Nanobody edits against a bacterial Shedu SduA domain protein

The starting design is a nanobody that sits across two helical stretches of its target, a bacterial Shedu protein SduA C-terminal domain-containing protein. It uses all three CDRs and part of its framework.

Target: MKQFLKFHFNPILCHQQLDEFRYLMQSREFLSEFDDILPFFKQRHQLSALVGSYHAKIIRPDIIAFEYDIFGDLKIDLVVGYSVTNAYCFIEFEDATANSIFVSKAGKSTPEWSPRFERGFNQIVDWFWKLNDFEKTDDFENRFNSRSIDYTGLLIIGRNEHLERREKKRLQWRQKNLVVNYRHITCITFDELYQTLLRRLVQYQFVSQEDN

Starting nanobody: QVQLVESGGGLVQAGGSLRLSCAVSGRTFNIHMTGWFRQAPGKEREFVATIYRRTGVILYADSVKGRFTISRDTAKNMVFLQMNSLKIEDTALYYCAVAIAVKDPDTGELVGIAYWGQGTQVTVSS

Folding the sequences together gives this model.
């Protein structure tokens, strides 16, 4: 049985966990999905909920789940939601290594997309397929309290150190131009994740004291 | 209770420099983050630069990176913003802000509360 956990966002604890993430990345060149990354995020609910900020309508996350089974045959590493907007971010973690996104082949000047990247990307495509296929069912409504949700997909993979300027542009182009069920899939490195979450957390800490 | 007073604003020609100062007083023990924000007429307040107290991690908005420098003097409870190579689009009311950690009496967990100064005007002319 899989359940969404109710969640109260705490920016102070979130900053502590985000700083632990910075330290992990600085202390380790290679991070494995199963041994390092997934256990790290599963123990750090505030940091994990902040990852949901990649959906513009998740302005104060209140729903989280790890290893969430969707419709009996697919698993999502991390789900973050905001019940007020019925918005969800579906996250796939992969390895943070030199060859996680692109691999070089002998005699070729242009690196190729890695098998690990294609597998992670295709998992999110399959999530979108299942969500679309089940959207009008009672099971979908029981899970999400609606027969429609506002969602996005996020693949987190690799490190900036091994991503040349050309390869970063190739990744950005793919993200911008591939559309699955009218949605883009965001693909970022763990280093980019940290920098973005630091900015998002600043916004969460200073949002609308003037709004009373 | 924390009180913030900004100073150093004014009129400057494009390409010029200004240094903003923020004096922080009151209960400063629980400050965990300090920053500068700005608001141009008819626009939303935007982030400019922040510094985390414990880690010293600094973040700049992309629009000011390489031109602006945040710094602090912890002994004097001062935060500074050095603004170089000023552009007309930097014209705004500049706010100093702090985030204070307080304990939620119901849960015992730390939460953040923001305090803002009244702002200091920076006007960049051609």
């Amino acid at each position: 049985m899989k359940q969404f956990l109710k969640f109260h966002f705490n920016p102070i604890l979130c900053h502590q966990q985000l700083d632990e993430f910075r330290y992990l990345m600085q202390s380790r060149e290679f991070l494995s999905e199963f041994d390092d990354i997934l256990p790290f995020f599963k123990q750090r609910h505030q940091l994990s909920a902040l990852v949901g900020s990649y959906h513009a309508k998740i302005i104060r996350p209140d729903i989280i789940a790890f290893e969430y089974d969707i419709f009996g045959d697919l698993k999502i590493d991390l789900v973050v939601g905001y019940s007020v907007t019925n918005a969800y971010c579906f996250i796939e973690f992969e390895d943070a290594t030199a060859n996680s996104i692109f691999v070089s082949k002998a005699g070729k000047s242009t690196p190729e997309w890695s098998p690990r990247f294609e597998r992670g990307f295709n998992q999110i495509v399959d999530w979108f397929w299942k969500l679309n296929d089940f959207e009008k069912t009672d099971d979908f409504e029981n899970r999400f309290n609606s027969r429609s949700i506002d969602y996005t997909g996020l693949l987190i993979i690799g490190r900036n150190e091994h991503l040349e300027r050309r390869e970063k542009k190739r990744l950005q182009w793919r993200q911008k131009n591939l559309v699955v069920n009218y949605r883009h899939i965001t693909c970022i490195t763990f280093d980019e994740l940290y920098q973005t979450l630091l900015r998002r957390l600043v916004q969460y800490q200073f949002v609308s004291q003037e709004d009373n | 209770q924390v009180q913030l007073v900004e100073s150093g604003g004014g009129l400057v020609q494009a390409g010029g420099s200004l240094r903003l100062s923020c004096a922080v007083s009151g209960r400063t023990f629980n400050i965990h983050m300090t920053g500068w924000f700005r608001q141009a007429p008819g626009k939303e307040r935007e982030f400019v630069a922040t510094i985390y107290r414990r880690t010293g991690v600094i973040l700049y908005a992309d629009s000011v990176k390489g031109r602006f420098t945040i710094s602090r003097d912890t002994a004097k409870n001062m935060v500074f913003l050095q603004m170089n190579s000023l552009k007309i689009e930097d014209t705004a009311l500049y706010y100093c802000a702090v985030a204070i950690a307080v304990k939620d009496p119901d849960t015992g967990e730390l939460v953040g509360i923001a305090y803002w100064g009244q702002g200091t005007q920076v006007t960049v002319s051609s």

Residues are numbered sequentially along each chain, with no antibody scheme. All structures and binding effects here are computed rather than measured, and they may be mistaken.

Near the target's C-terminus, F206 is surrounded by the binder's M33, F37, A97, A99, A114 and W116. Further back on that helix, target V202 meets binder M33, F47 and T50, while target L198 meets Y52, V57 and L59 of CDR2. The binder's H32 hydrogen-bonds to target Q205. On the other stretch, binder H32, A101 and L110 lie against I12, Y52 against H15 and T55 against D19, and the L110 backbone hydrogen-bonds to target N10. Each mutant is made from the incumbent, the best design so far, and compared with it.

1. Taken together, L59→N and A97→Y appear to disfavor binding in the prediction. The binder's L59 lies against target L198 and R199, and its A97 against F206, but the mutant cannot be placed reliably on the target. Asparagine gives up nonpolar surface and tyrosine may crowd F206, so either could be responsible. The starting design remains the incumbent.

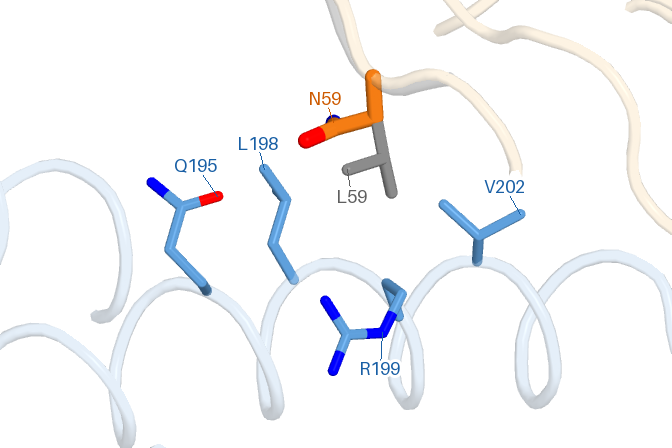
L59→N laid onto the earlier design's pose near Q195, L198, R199 and V202, with the old side chain gray, the new one orange and target residues blue. In every panel, a dashed line is a polar contact in that particular model; the discussion ignores those that don't recur across predictions.

2. The CDR3 edit I113→V in the binder is predicted to strengthen binding. The isoleucine has no consistent contact with the target, and the valine only grazes target Q205 and Q209. Such light contact hardly explains the gain, though a shorter β-branched side chain may let the loop settle differently. V113 is carried forward.

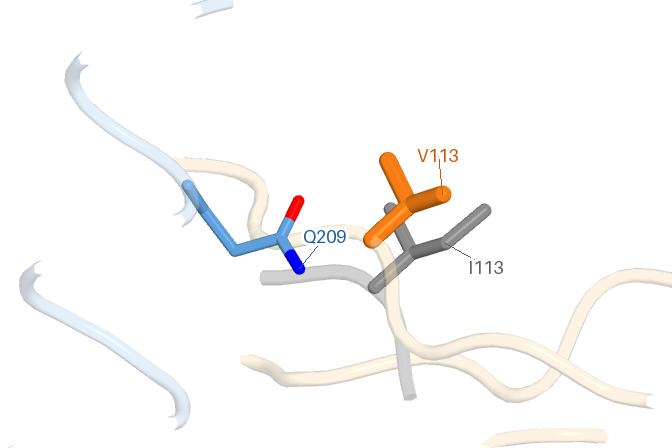
I113→V, with target Q209.

3. Once A114→L is introduced, the modelled interaction weakens sharply. In the incumbent this CDR3 alanine rests against target Q209, and with leucine no dependable binding mode emerges. The loop, as it sits in this design, may be unable to accommodate the longer side chain. The edit is dropped.

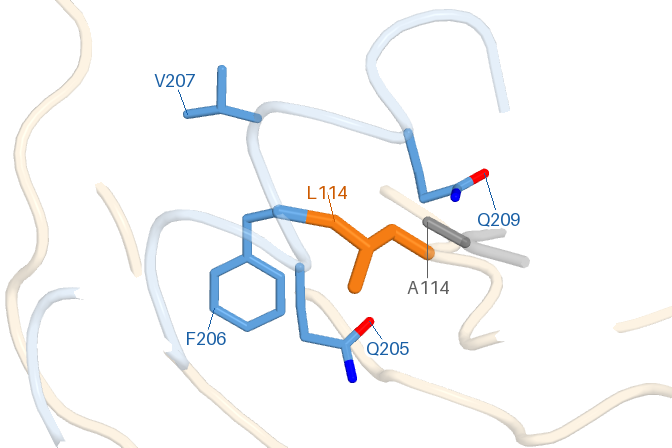
A114→L, with target Q205, F206, V207 and Q209.

4. Taken on its own, L59→Y appears to disfavor predicted binding. The leucine's contacts with target L198 and R199 give way to an uncertain placement of the whole binder. Both asparagine and tyrosine have now appeared here in poorer mutants, which suggests that this patch suits a compact aliphatic side chain. The incumbent keeps L59.

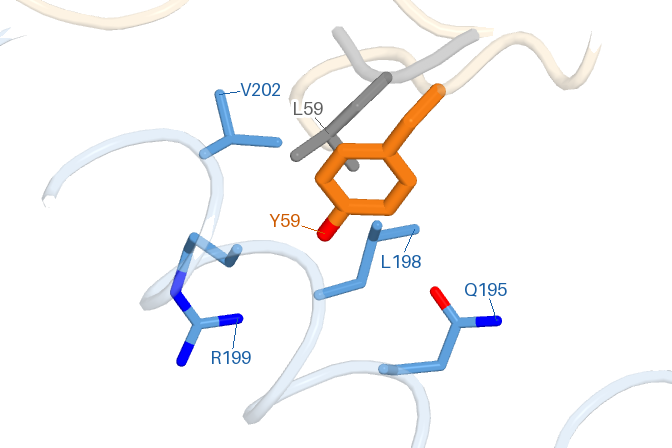
L59→Y, with target Q195, L198, R199 and V202.

5. The CDR3 edit A99→V in the binder strengthens computed binding by a wide margin. Alanine and valine touch the same target residues, Q205 and F206. The likely difference is closeness of fit: valine's extra methyl groups can fill space beside the phenyl ring, and its branching restrains the backbone. This mutant, carrying V99 and V113, becomes the incumbent.

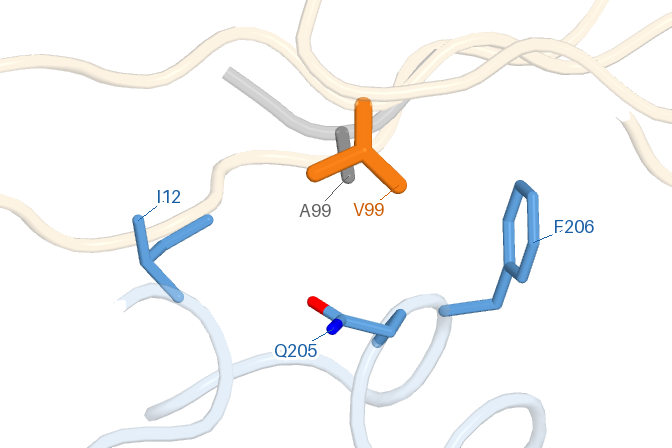
A99→V, with target I12, Q205 and F206.

6. Once G112→D is introduced, the predicted interaction weakens severely. This CDR3 glycine makes a backbone hydrogen bond to target Q209, whereas the aspartate mutant has no well-defined position on the target. Glycine allows close approach and backbone angles that other residues find costly, and either property may be needed here. G112 stays.

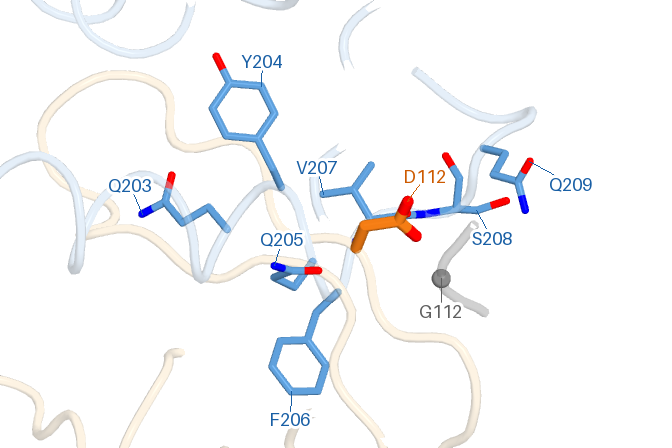
G112→D laid onto the earlier design's pose, with the target segment from Q203 to Q209.

7. Taken together, H32→Q and V57→W appear to strongly disfavor binding in the model. The binder's H32, in CDR1, links the two target stretches by lying against I12 and H15 while hydrogen-bonding to Q205. Its V57, in CDR2, touches target R22 and L198. The mutant finds no reliable placement. Glutamine can hydrogen-bond but lacks the ring, and tryptophan may be too large, so the cause is unresolved. Neither edit is kept.

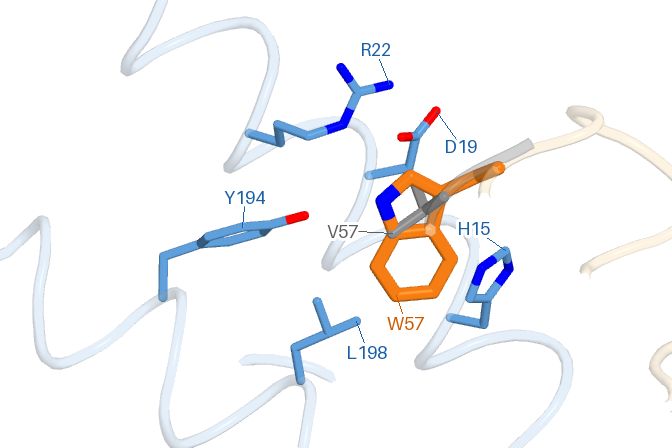
V57→W, with target H15, D19, R22, Y194 and L198.

8. The paired CDR2 edits T50→I and L59→F in the binder are predicted to weaken binding greatly. T50 touches target V202 and F206, and L59 now spans L198, R199 and V202. With both enlarged, the docking becomes uncertain. Extra hydrophobic bulk may hold the binder off the helix, but the two effects cannot be separated. The incumbent stands.

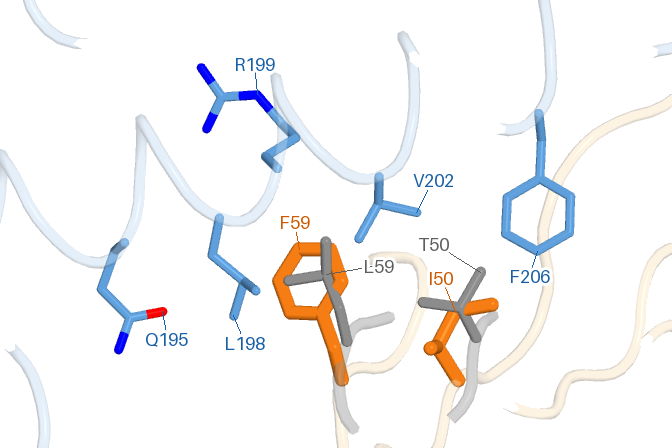
T50→I and L59→F, with target Q195, L198, R199, V202 and F206.

9. Once A114→L is introduced into the present incumbent, the computed interaction strengthens. Both alanine and leucine contact target F206, and leucine offers the ring more nonpolar surface. Elsewhere, binder T55 gains a hydrogen bond to target D19 and binder A101 meets I12, while binder W116 leaves F206. The same edit fared badly in mutant 3, and the only sequence difference is V99. Valine there may seat CDR3 so that the leucine fits. L114 joins the incumbent.

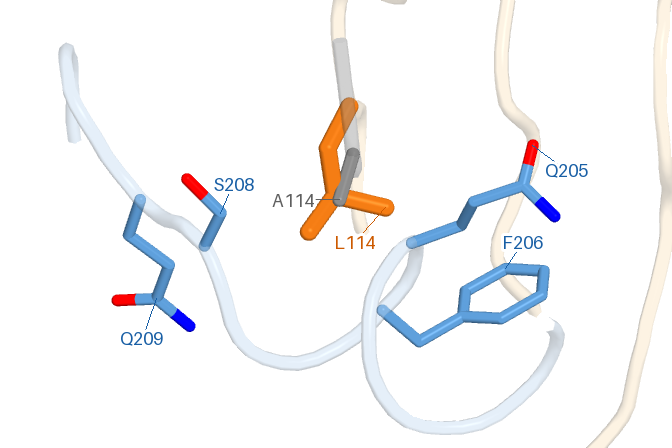
A114→L, with target Q205, F206, S208 and Q209.

10. Taken on its own, T107→S appears to be binding-neutral in the prediction. Neither side chain holds a lasting contact with the target from this CDR3 position, so removing a methyl group would be expected to matter little. The incumbent retains T107.

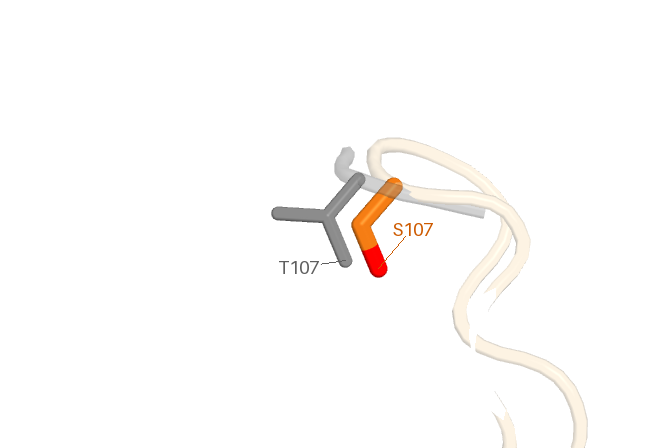
T107→S, with no target residue close enough to be drawn.

11. The CDR3 edits E109→Y and L114→Y in the binder weaken modelled binding substantially. E109 only brushes target H8 and N10, while L114 lies against F206. The double mutant does not settle into a trustworthy complex. A rigid, hydroxyl-bearing ring at 114 may fit poorly where leucine sits, but Y109 could also disturb the loop. Both edits are discarded.

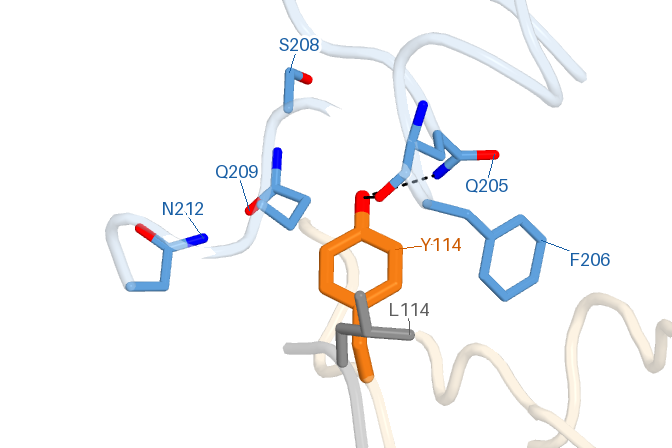
L114→Y, with target Q205, F206, S208, Q209 and N212.

12. Once L59→R is introduced, the predicted interaction weakens drastically. Leucine covers target L198, R199 and V202, and with arginine the binder's placement is no longer clear. A positive charge beside R199 and a nonpolar patch is plausibly unfavorable. Charge cannot account for the other poor mutants at 59, however, so the common thread is more likely the loss of leucine's shape and nonpolar character. L59 stays.

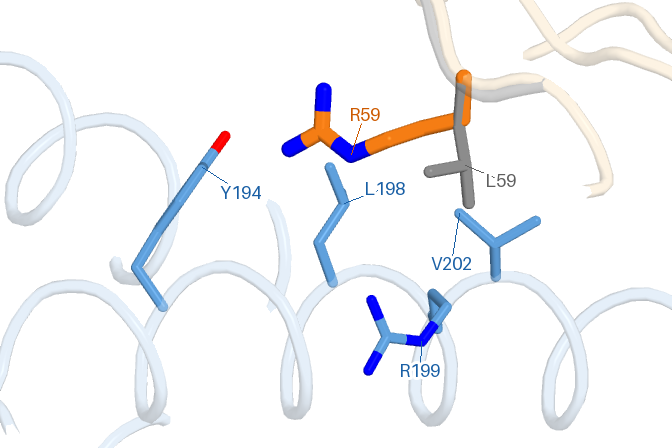
L59→R laid onto the earlier design's pose, with target Y194, L198, R199 and V202.

13. Taken on its own, G112→N appears to disfavor predicted binding heavily. In this incumbent the glycine only skims target I12, yet replacing it again leaves no convincing complex. Because neutral asparagine does badly just as aspartate did, charge is unlikely to be the main problem. Tight space or loop geometry would explain both results. The glycine is retained.

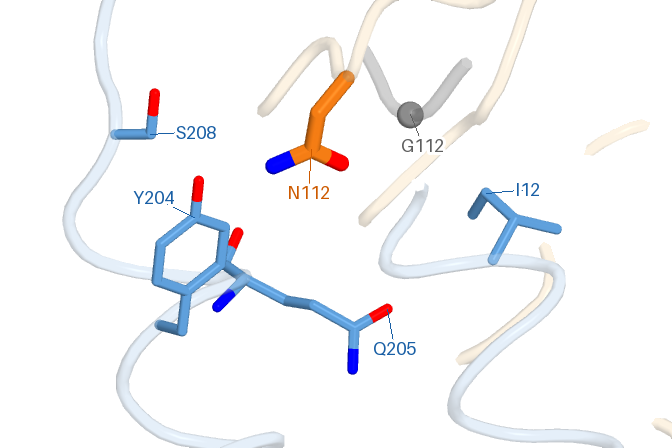
G112→N laid onto the earlier design's pose, with target I12, Y204, Q205 and S208.

14. The edits F29→S in CDR1 and R54→K in CDR2 are predicted to leave binding about as it is. Position 29 stays clear of the target with either side chain. The binder's R54 forms a salt bridge with target D19, which the lysine trades for a glancing contact with Q16, and binder A101 loses touch with I12. The salt bridge therefore seems dispensable, perhaps because water competes for such charges. The incumbent is unchanged.

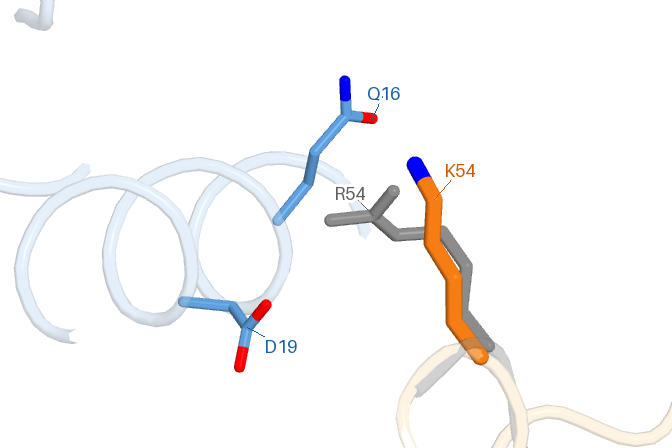
R54→K, with target Q16 and D19.

15. Once F29→S and M33→F are introduced, the modelled interaction weakens greatly. Position 29 again makes no regular contact. In CDR1, M33 reaches target H15, V202 and F206, but phenylalanine keeps only V202. Binder T50 loses V202 and F206, and L59 loses V202, although W116 returns to F206. The ring may be wedging CDR2 away from the helix. Since F29→S was tolerated in mutant 14, M33→F is the likelier cause, though it is never tested alone. Neither edit is kept.

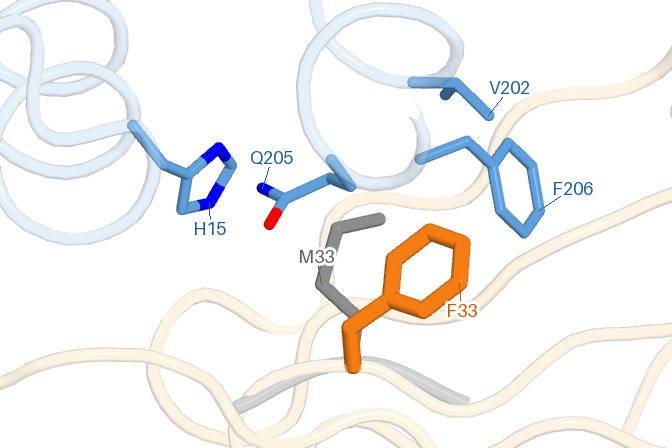
M33→F, with target H15, V202, Q205 and F206.

16. Taken on its own, R53→W appears to be neutral for computed binding. Neither residue engages the target consistently from this CDR2 position. Nearby contacts reshuffle: binder M33 exchanges target H15 for Q205, Y52 exchanges D19 for V202, T55 gains a hydrogen bond to H15, and T50 loses F206. These shifts bring no clear net benefit, and R53 stays.

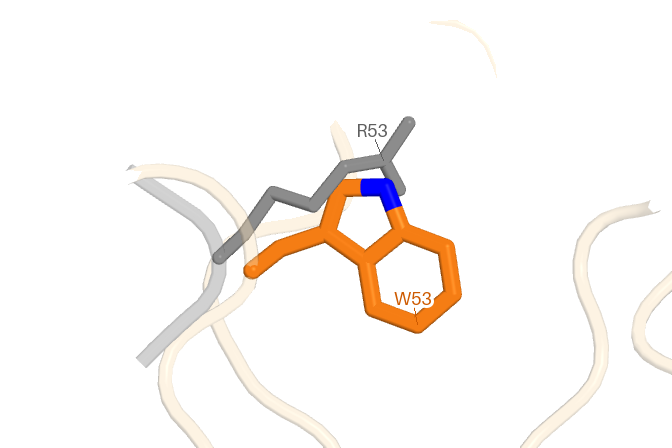
R53→W, with no target residue close enough to be drawn.

17. The edits M33→L in CDR1 and V99→I in CDR3 are predicted to strengthen binding. At binder position 33, leucine keeps target H15 and F206 and exchanges V202 for Q205. At 99, valine touches F206, and isoleucine reaches Q205 as well. Branched aliphatic side chains plausibly fit more snugly around this turn of the helix, though the gain belongs to the pair and cannot be divided. Both edits are carried forward.

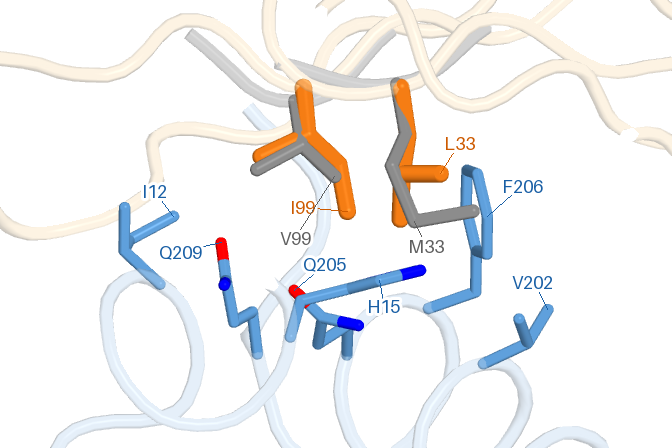
M33→L and V99→I, with target I12, H15, V202, Q205, F206 and Q209.

Mutant 17 is the best design overall. It differs from the start by M33→L, A99→I, I113→V and A114→L, and it is predicted to bind far better, with a confidently modelled interface.

Final nanobody: QVQLVESGGGLVQAGGSLRLSCAVSGRTFNIHLTGWFRQAPGKEREFVATIYRRTGVILYADSVKGRFTISRDTAKNMVFLQMNSLKIEDTALYYCAVIIAVKDPDTGELVGVLYWGQGTQVTVSS

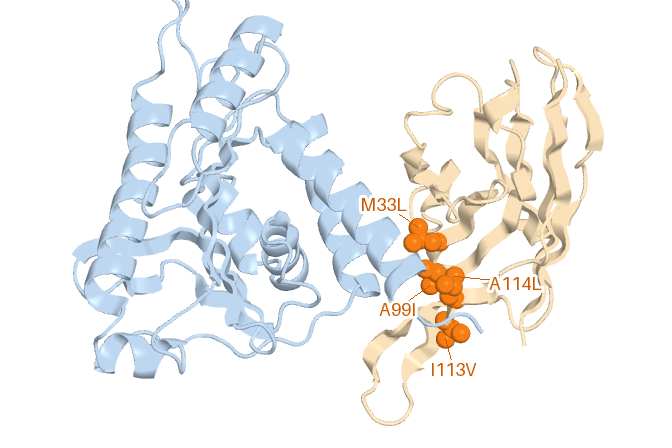
The whole final complex, with the target pale blue, the binder pale orange and the side chains that differ from the start as orange spheres.

The predictions favor a close, largely aliphatic fit around target F206 and Q205. In the final design, binder L33, F37, A97, I99 and L114 surround the phenyl ring. The clearest gain comes from replacing alanine at 99 with a β-branched residue, and leucine at 114 helps only in the background that has V99. Along the same helix, the favored design keeps F47 and the small T50 against target V202, and leucine at 59 across L198, R199 and V202.

Polar contacts frame this core. Binder H32 hydrogen-bonds to target Q205 while lying against I12 and H15, T55 bonds to D19, the L110 backbone to N10, and W116 to D211. Binder Y52 covers H15 and D19, and V57 meets R22. These features belong to the favored design, but none is tested by a single edit.

The predictions argue against replacing binder G112 or L59, and against mutants that put larger aromatic rings at 33, 57, 97 or 114, although those rings always arrive with a second edit. Changes at 29, 53, 54 and 107 seem tolerated but offer no clear gain. What the models favor is modest, shape-matched nonpolar growth around F206, with glycine kept at 112 and valine at 113.